Student: How does a binder cover a site where aromatic rings and a proline lie among charged side chains and exposed strand backbone? The target is a PilZ domain-containing protein from unclassified Elusimicrobiota, and the design is an 85-residue minibinder.

Target sequence: MNLNSADSYIPAEIKTSLDLPPLWGRLGSLSPGEAELVSHFELPRGKVIALSFQLGRSAFEEIRARIKKVLRDEDGYYNYSLVFLDPAQAELLRAAIAGTLPPSV

Starting binder: GEPLKVSREEQEEVMRELRRIVERLAREAGINSKVFIYLEPKTGTISVAIDGKNYSFEIKPSDFNLESLRRMAERIIEAAKKLRQ

The two are predicted to dock like this:
């Protein structure tokens, strides 16, 4: 699923700890087991975060993910490769992603 | 859109304020949905996801004030109310 449409972005809320305000970013891609996340906020490789976002008519809250790769681009944005840690959450994402795909032509 | 030339701190403040206003207006309208917001400085674009839809606005530094943010939130909630008809 490609989420880098020129007309819109998929906003995402990033929780890094219980005591800190959530951060924000956008999804660059999304699959049942992995995602690409773009954000201004610096987060270390290996960190576990809780990711929340809307996909279609479904809201997903506190999806646990680990940062596998970090790449800082020329504009100062951080591009994160994430893996989802909870198989039950991944299966819910699979169903929602399938429901957002356009029909085959 | 044009790149947005404001500090990261100003961006964070605007994002918190807009979220607060959208959440308040949504509650008043009976829309019980979590709100997700993203600001893209490279294009000066705010994206707001609520109630199964995504809304996008161009924003300039002159829009970094309560009145402008309130107007944006009102447009979002009015659109969301129409979709529920």
């Amino acid at each position: 699923m490609n989420l880098n449409s020129a007309d819109s972005y998929i906003p995402a809320e990033i929780k890094t700890s219980l005591d800190l305000p959530p951060l924000w970013g956008r999804l660059g891609s999304l699959s049942p087991g992995e995602a690409e996340l773009v954000s201004h906020f610096e987060l270390p490789r290996g960190k576990v975060i809780a990711l929340s976002f809307q996909l279609g008519r479904s809201a997903f809250e506190e999806i646990r993910a680990r940062i596998k790769k970090v790449l800082r681009d020329e504009d100062g944005y951080y591009n994160y490769s994430l893996v989802f840690l909870d198989p039950a959450q991944a299966e819910l994402l699979r169903a929602a992603i399938a429901g957002t795909l356009p029909p085959s032509v | 859109g044009e790149p947005l030339k404001v500090s990261r701190e100003e961006q964070e403040e605007v994002m918190r304020e807009l979220r607060r206003i959208v959440e308040r207006l949504a509650r008043e309208a009976g829309i019980n949905s979590k709100v997700f917001i993203y600001l893209e400085p490279k294009t000066g674009t705010i994206s707001v996801a609520i109630d199964g839809k995504n809304y996008s606005f161009e924003i300039k530094p002159s829009d970094f004030n309560l009145e402008s943010l309130r107007r944006m939130a009102e447009r979002i909630i009015e659109a969301a109310k129409k979709l529920r008809q």

Tutor: It has to bury nonpolar surface while leaving polar groups with partners. All structures and outcomes here are computed predictions, not laboratory measurements. Each trial makes a substitution in the reference, meaning the best design so far, and is compared with it.

Student: What does Y38F do, in the binder's first strand?

Tutor: Predicted binding is weaker. Binder Tyr38 lies against target Tyr9, Pro11, Trp24, Gly25 and Arg26. Phenylalanine, which lacks only the hydroxyl, keeps all of these except Tyr9. A backbone hydrogen bond appears between binder Asp51 and target Arg57, but the starting design stays the reference.

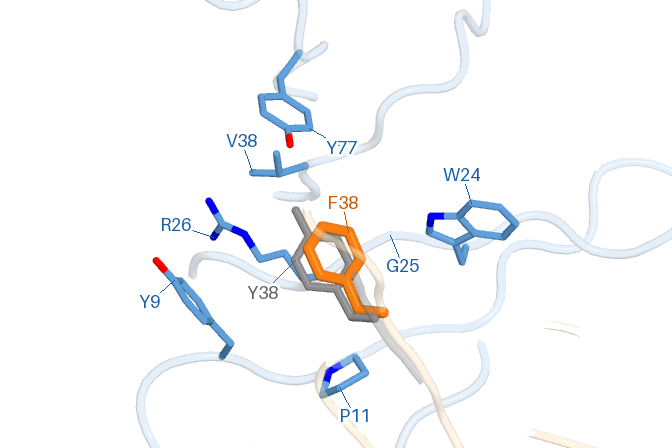
Y38F is shown with the old side chain gray, the new one orange, and target residues including Tyr9, Trp24 and Arg26 blue. Each close-up shows one of several predicted models, with close polar atoms joined by dashes; some don't hold up in repeat predictions, and the text doesn't count them.

Student: And Y38S, which removes the ring?

Tutor: That is predicted to be neutral, so tyrosine stays. Serine reaches only target Pro11 and Trp24. Elsewhere some contacts lapse, while binder Gln11 picks up target Trp24 and a hydrogen bond to His40, which may compensate for the missing ring.

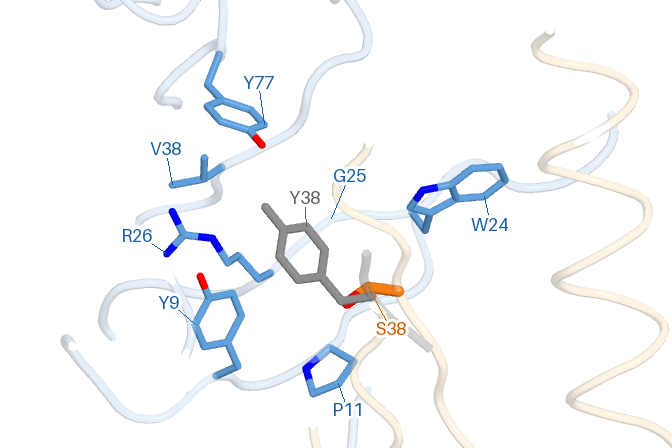
Y38S is shown among target residues including Pro11, Trp24 and Arg26.

Student: What about E40L, further along that strand?

Tutor: The modelled interaction gets much weaker. Binder Glu40 rests on target Tyr9 and forms a salt bridge with Arg26. Leucine cannot pair with that positive charge, a plausible cause, though the variant's placement is too uncertain to read new contacts from.

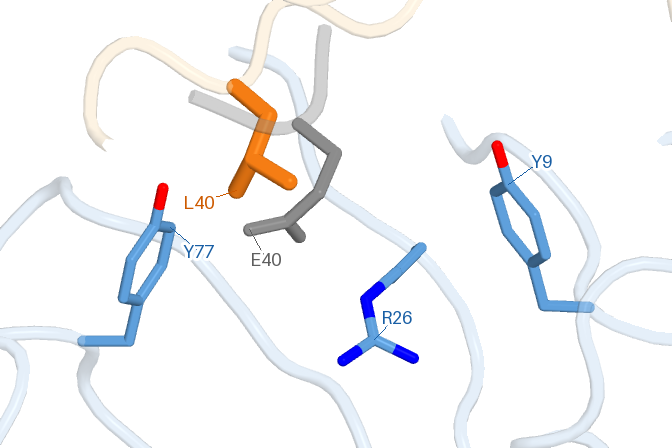
E40L appears with target Tyr9, Arg26 and Tyr77.

Student: How does F36T fare, on the same strand?

Tutor: It is inferior by the score. Binder Phe36 spans target Pro11, Ser52, Phe53 and Gln54, whereas threonine meets only Pro11 and Ala12. The salt bridge from binder Glu40 to target Arg26 also goes. A small polar side chain probably covers this patch poorly.

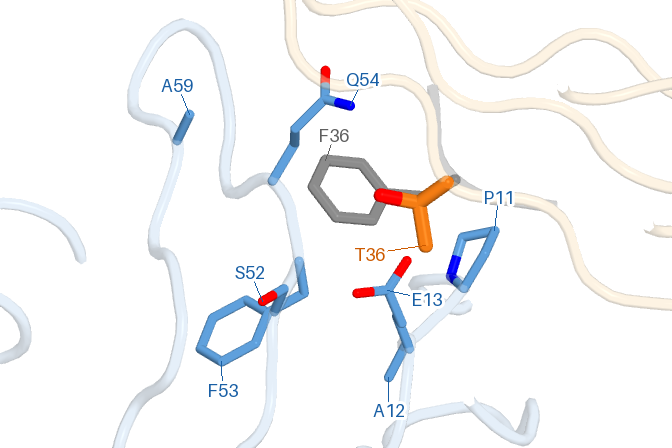
F36T is drawn with target residues including Pro11, Ala12, Phe53 and Gln54.

Student: And A49V, in the second strand?

Tutor: Predicted binding is weaker. Valine touches target Pro11 and Gln54 just as alanine does, but binder Gly52 and Lys53 lose their backbone hydrogen bonds to Gln54. The extra bulk may hold the chains apart.

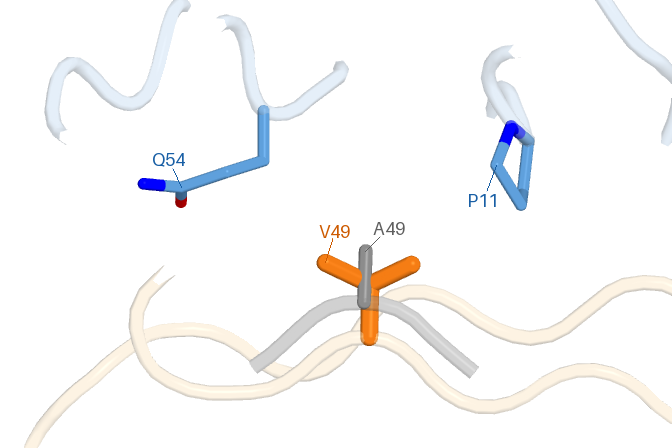
A49V sits beside target Pro11 and Gln54.

Student: Back in the first strand, what does Y38A do?

Tutor: The modelled interaction is essentially unchanged, as is the reference. Like serine, alanine keeps target Pro11 and Trp24, and binder Gln11 gains the same contacts. The ring therefore seems dispensable, and the contacts do not fully explain why phenylalanine fares worse than either small residue.

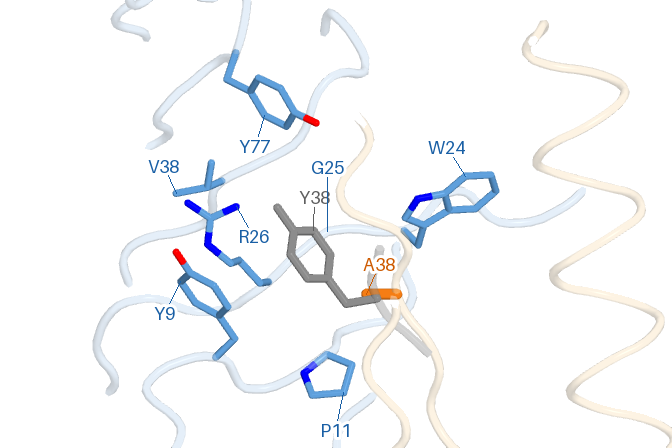
Y38A is shown with target residues including Tyr9, Pro11 and Trp24.

Student: What comes of T43E, in the loop between those strands?

Tutor: It is predicted to be beneficial, and the variant becomes the reference. Threonine only grazes target Tyr9, while glutamate lies against it and forms a hydrogen bond. Binder Tyr38 also gains a hydrogen bond to target Arg26. The longer reach apparently outweighs any repulsion from nearby target Asp7.

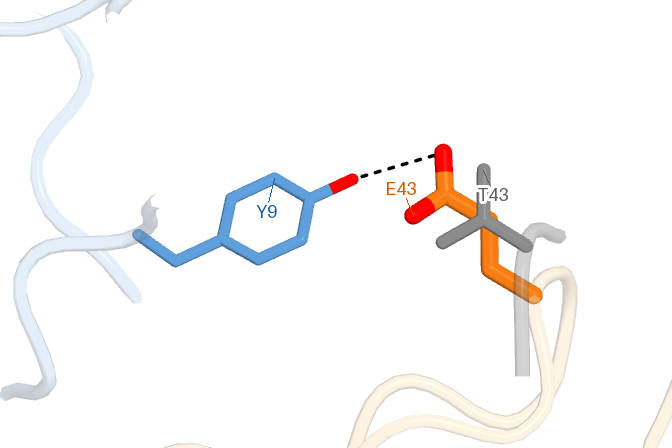
T43E is drawn next to target Tyr9.

Student: What happens with A49I?

Tutor: Predicted binding is far weaker. Where alanine fits against target Pro11 and Gln54, isoleucine yields no reliable arrangement of the complex. Together with valine, this suggests a tight space that tolerates branched side chains less as they grow.

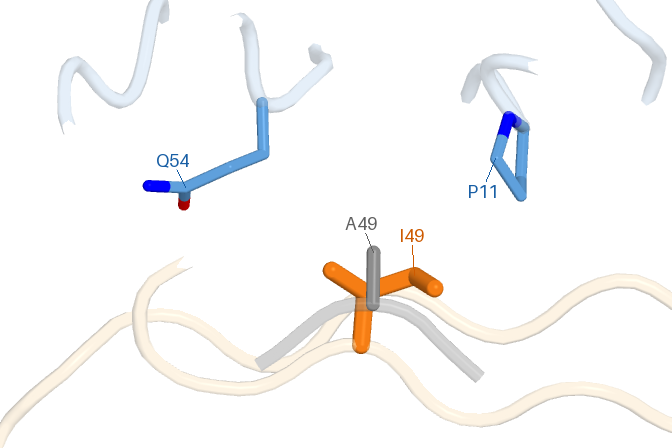
A49I appears with target Pro11 and Gln54.

Student: And L39F, in the first strand?

Tutor: It is predicted to be strongly deleterious. Leucine brushes target Trp24, and phenylalanine finds no consistent partner. Hydrogen bonds vanish between binder Tyr38 and target Arg26, and between binder Ile50 and target Gln54. Perhaps the ring disturbs the binder's own packing and shifts its strands.

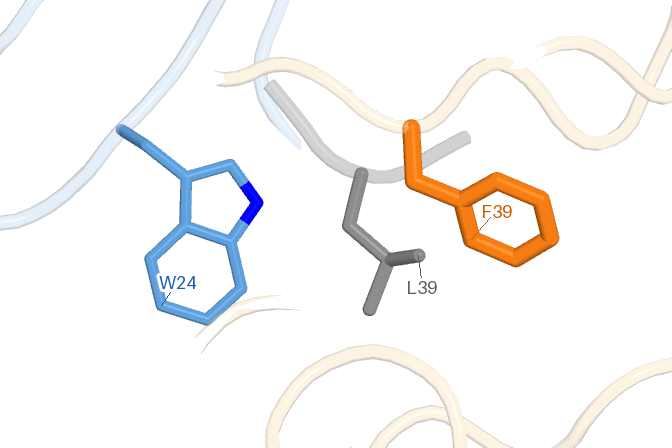
L39F is shown near target Trp24.

Student: How about R8L, in the first helix?

Tutor: The modelled interaction gets stronger, so Leu8 joins Glu43 in the reference. Arginine at this point contacts target Phe41, whereas leucine settles against His40. A compact nonpolar side chain may suit that ring better than a long, charged one.

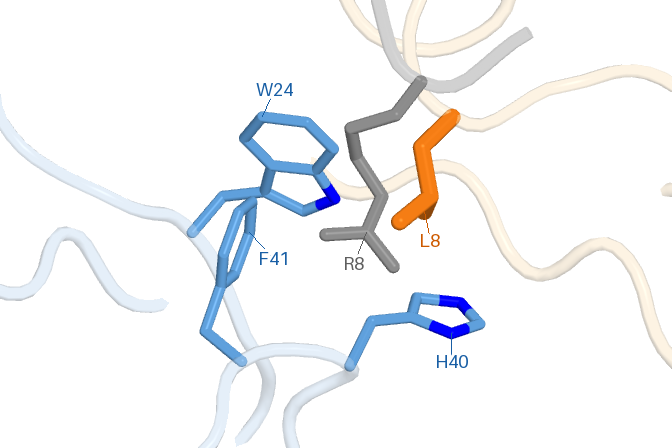
R8L is drawn with target Trp24, His40 and Phe41.

Student: What does S47N do, in the second strand?

Tutor: It is far inferior by the score. Serine lightly touches target Tyr9 and Pro11. Asparagine makes fuller contact with Tyr9, but binder Glu43 loses that same residue, and binder Tyr38 loses its hydrogen bond to target Arg26. The larger side chain may crowd out more useful neighbours.

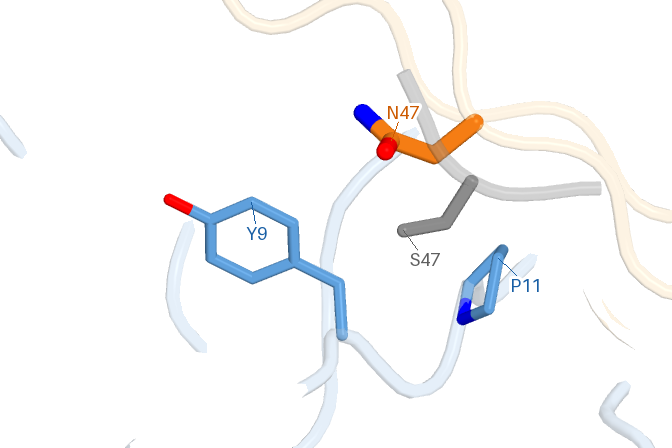
S47N appears beside target Tyr9 and Pro11.

Student: And F36Y, which adds a hydroxyl?

Tutor: Predicted binding is weaker. Tyrosine retains target Pro11, Ser52, Phe53 and Gln54 but loses Ala59, which phenylalanine reaches in the reference. Alongside the threonine result, this suggests a preference for a large, wholly nonpolar side chain.

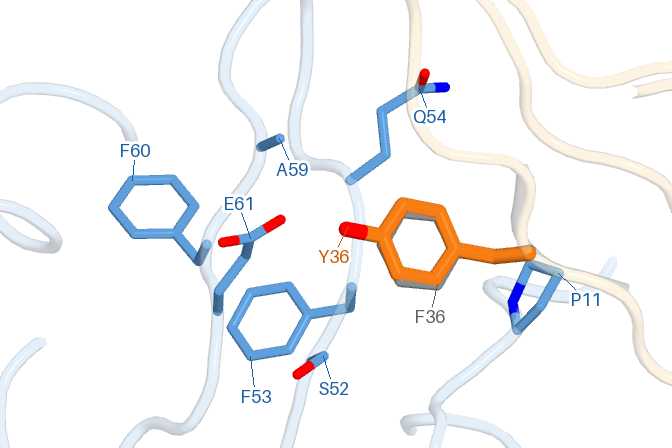
F36Y is shown with target residues including Pro11, Phe53, Gln54 and Ala59.

Student: What is the effect of I50V, in the second strand?

Tutor: It is predicted to be neutral and is not carried forward. Both residues form a backbone hydrogen bond to target Gln54, a contact that need not depend on the carbon removed from the side chain.

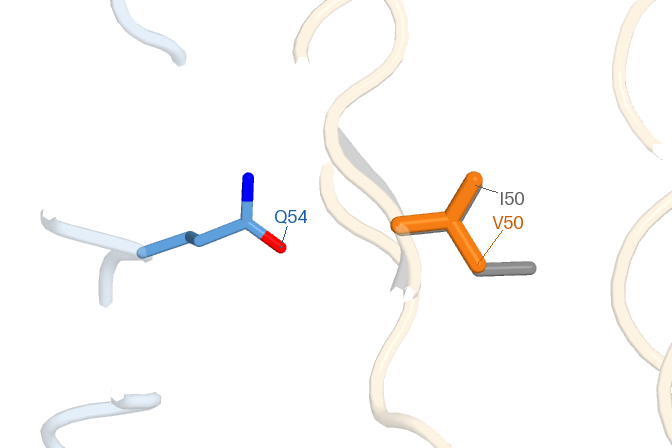
I50V is drawn beside target Gln54.

Student: What about L8A, on the first helix?

Tutor: The modelled interaction gets weaker. Leucine leans on target His40, while alanine makes no lasting contact, presumably because it is too short. Binder Glu43 also slips off target Tyr9.

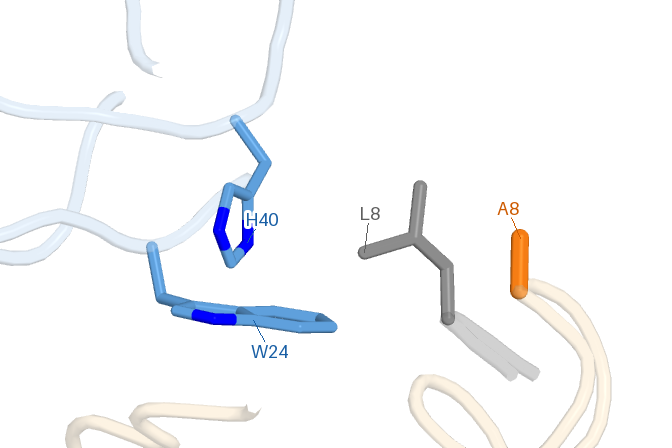
L8A appears with target Trp24 and His40.

Student: And E43R, reversing that loop residue's charge?

Tutor: That is predicted to be deleterious. Arginine only skims target Tyr9, where glutamate rests against it, and binder Tyr38 and Glu40 lose their polar links to target Arg26. An added positive charge may unsettle the network around that arginine.

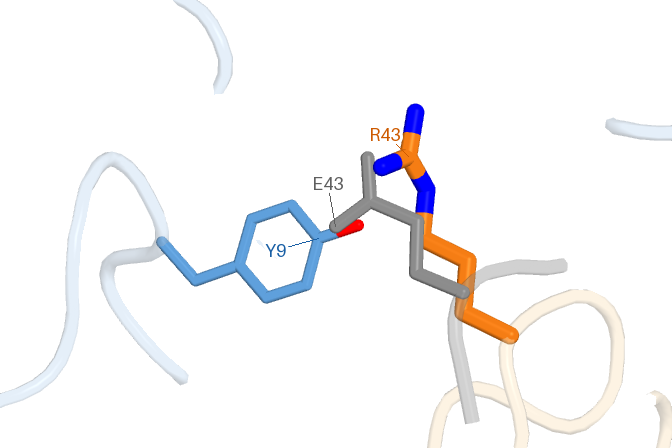
E43R is shown beside target Tyr9.

Student: How does Q11F turn out, in the first helix?

Tutor: Predicted binding is much weaker. Phenylalanine presses on target Trp24 and His40, which glutamine scarcely reaches. However, binder Glu43 loses target Tyr9, binder Tyr38 loses its hydrogen bond to target Arg26, and binder Lys34 switches its salt bridge from target Glu61 to Glu13. Accommodating the ring may displace the wider interface.

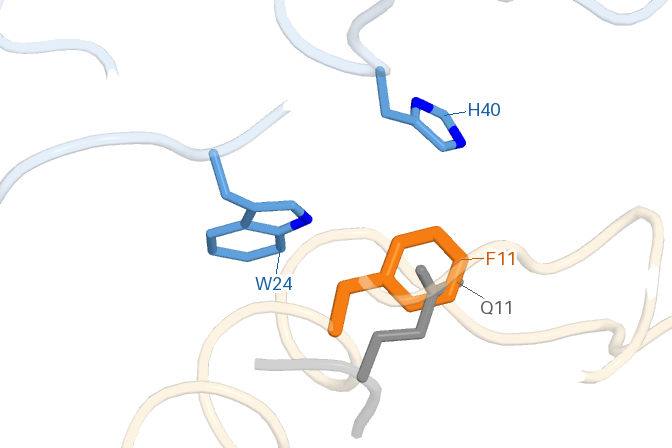
Q11F is drawn with target Trp24 and His40.

Student: What does I50F do?

Tutor: It is superior by the score and enters the reference. The backbone hydrogen bond to target Gln54 persists. Binder Asn54 moves its hydrogen bond from the backbone of target Tyr9 to Gln54, and binder Arg19 loses its salt bridge with target Glu13. The ring gains no target contact, so the cause is unclear and may lie in the binder's internal packing.

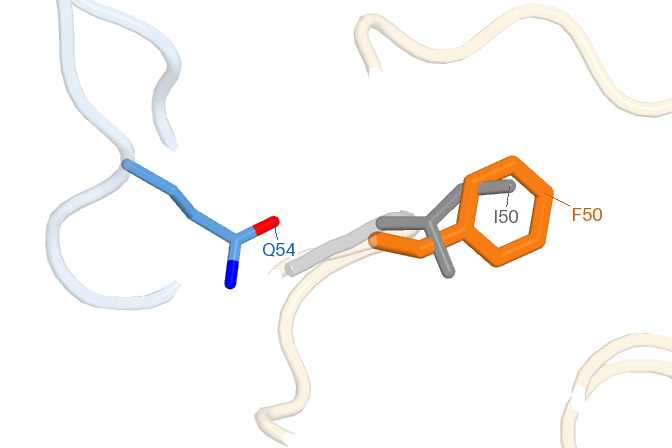
I50F appears next to target Gln54.

Student: And P41T, in the loop after the first strand?

Tutor: The modelled interaction gets far weaker. Proline sits against target His40 in the reference, and the threonine variant cannot be placed with confidence. Proline restricts the backbone, so it may hold this loop in shape.

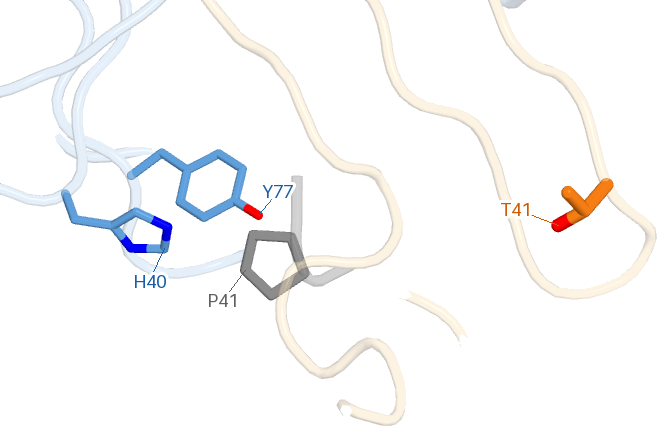
P41T is laid onto the earlier design's pose, with target His40 and Tyr77.

Student: Which design ranks highest overall?

Tutor: The one carrying R8L, T43E and I50F. Its predicted binding is far stronger than the starting design's, and its interface is modelled with confidence.

Final binder: GEPLKVSLEEQEEVMRELRRIVERLAREAGINSKVFIYLEPKEGTISVAFDGKNYSFEIKPSDFNLESLRRMAERIIEAAKKLRQ

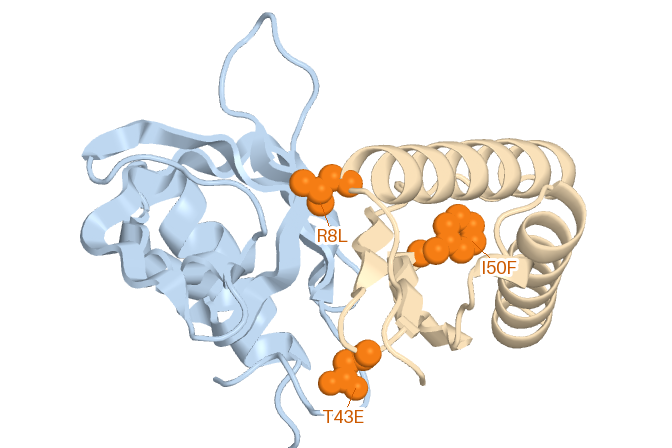
The whole final complex shows the target in pale blue and the binder in pale orange, with side chains that differ from the start as orange spheres.

Student: So what does this target want from a binder?

Tutor: The predictions favor a nonpolar ring at binder position 36, over target Pro11 and Phe53, and backbone hydrogen bonds from binder positions 50 to 53 to target Gln54. They favor glutamate at binder positions 40 and 43, engaging target Arg26 and Tyr9, with proline at 41. Leucine suits binder position 8, against target His40, and phenylalanine suits 50, perhaps indirectly. Binder Tyr38 covers a broad patch, yet serine or alanine does about as well in the starting design.

On the binder, the predictions argue against enlarging Ala49 or Ser47, putting phenylalanine at 11, 38 or 39, adding a hydroxyl at 36, or placing arginine at 43. They favor a new contact only when it leaves the surrounding interface largely intact.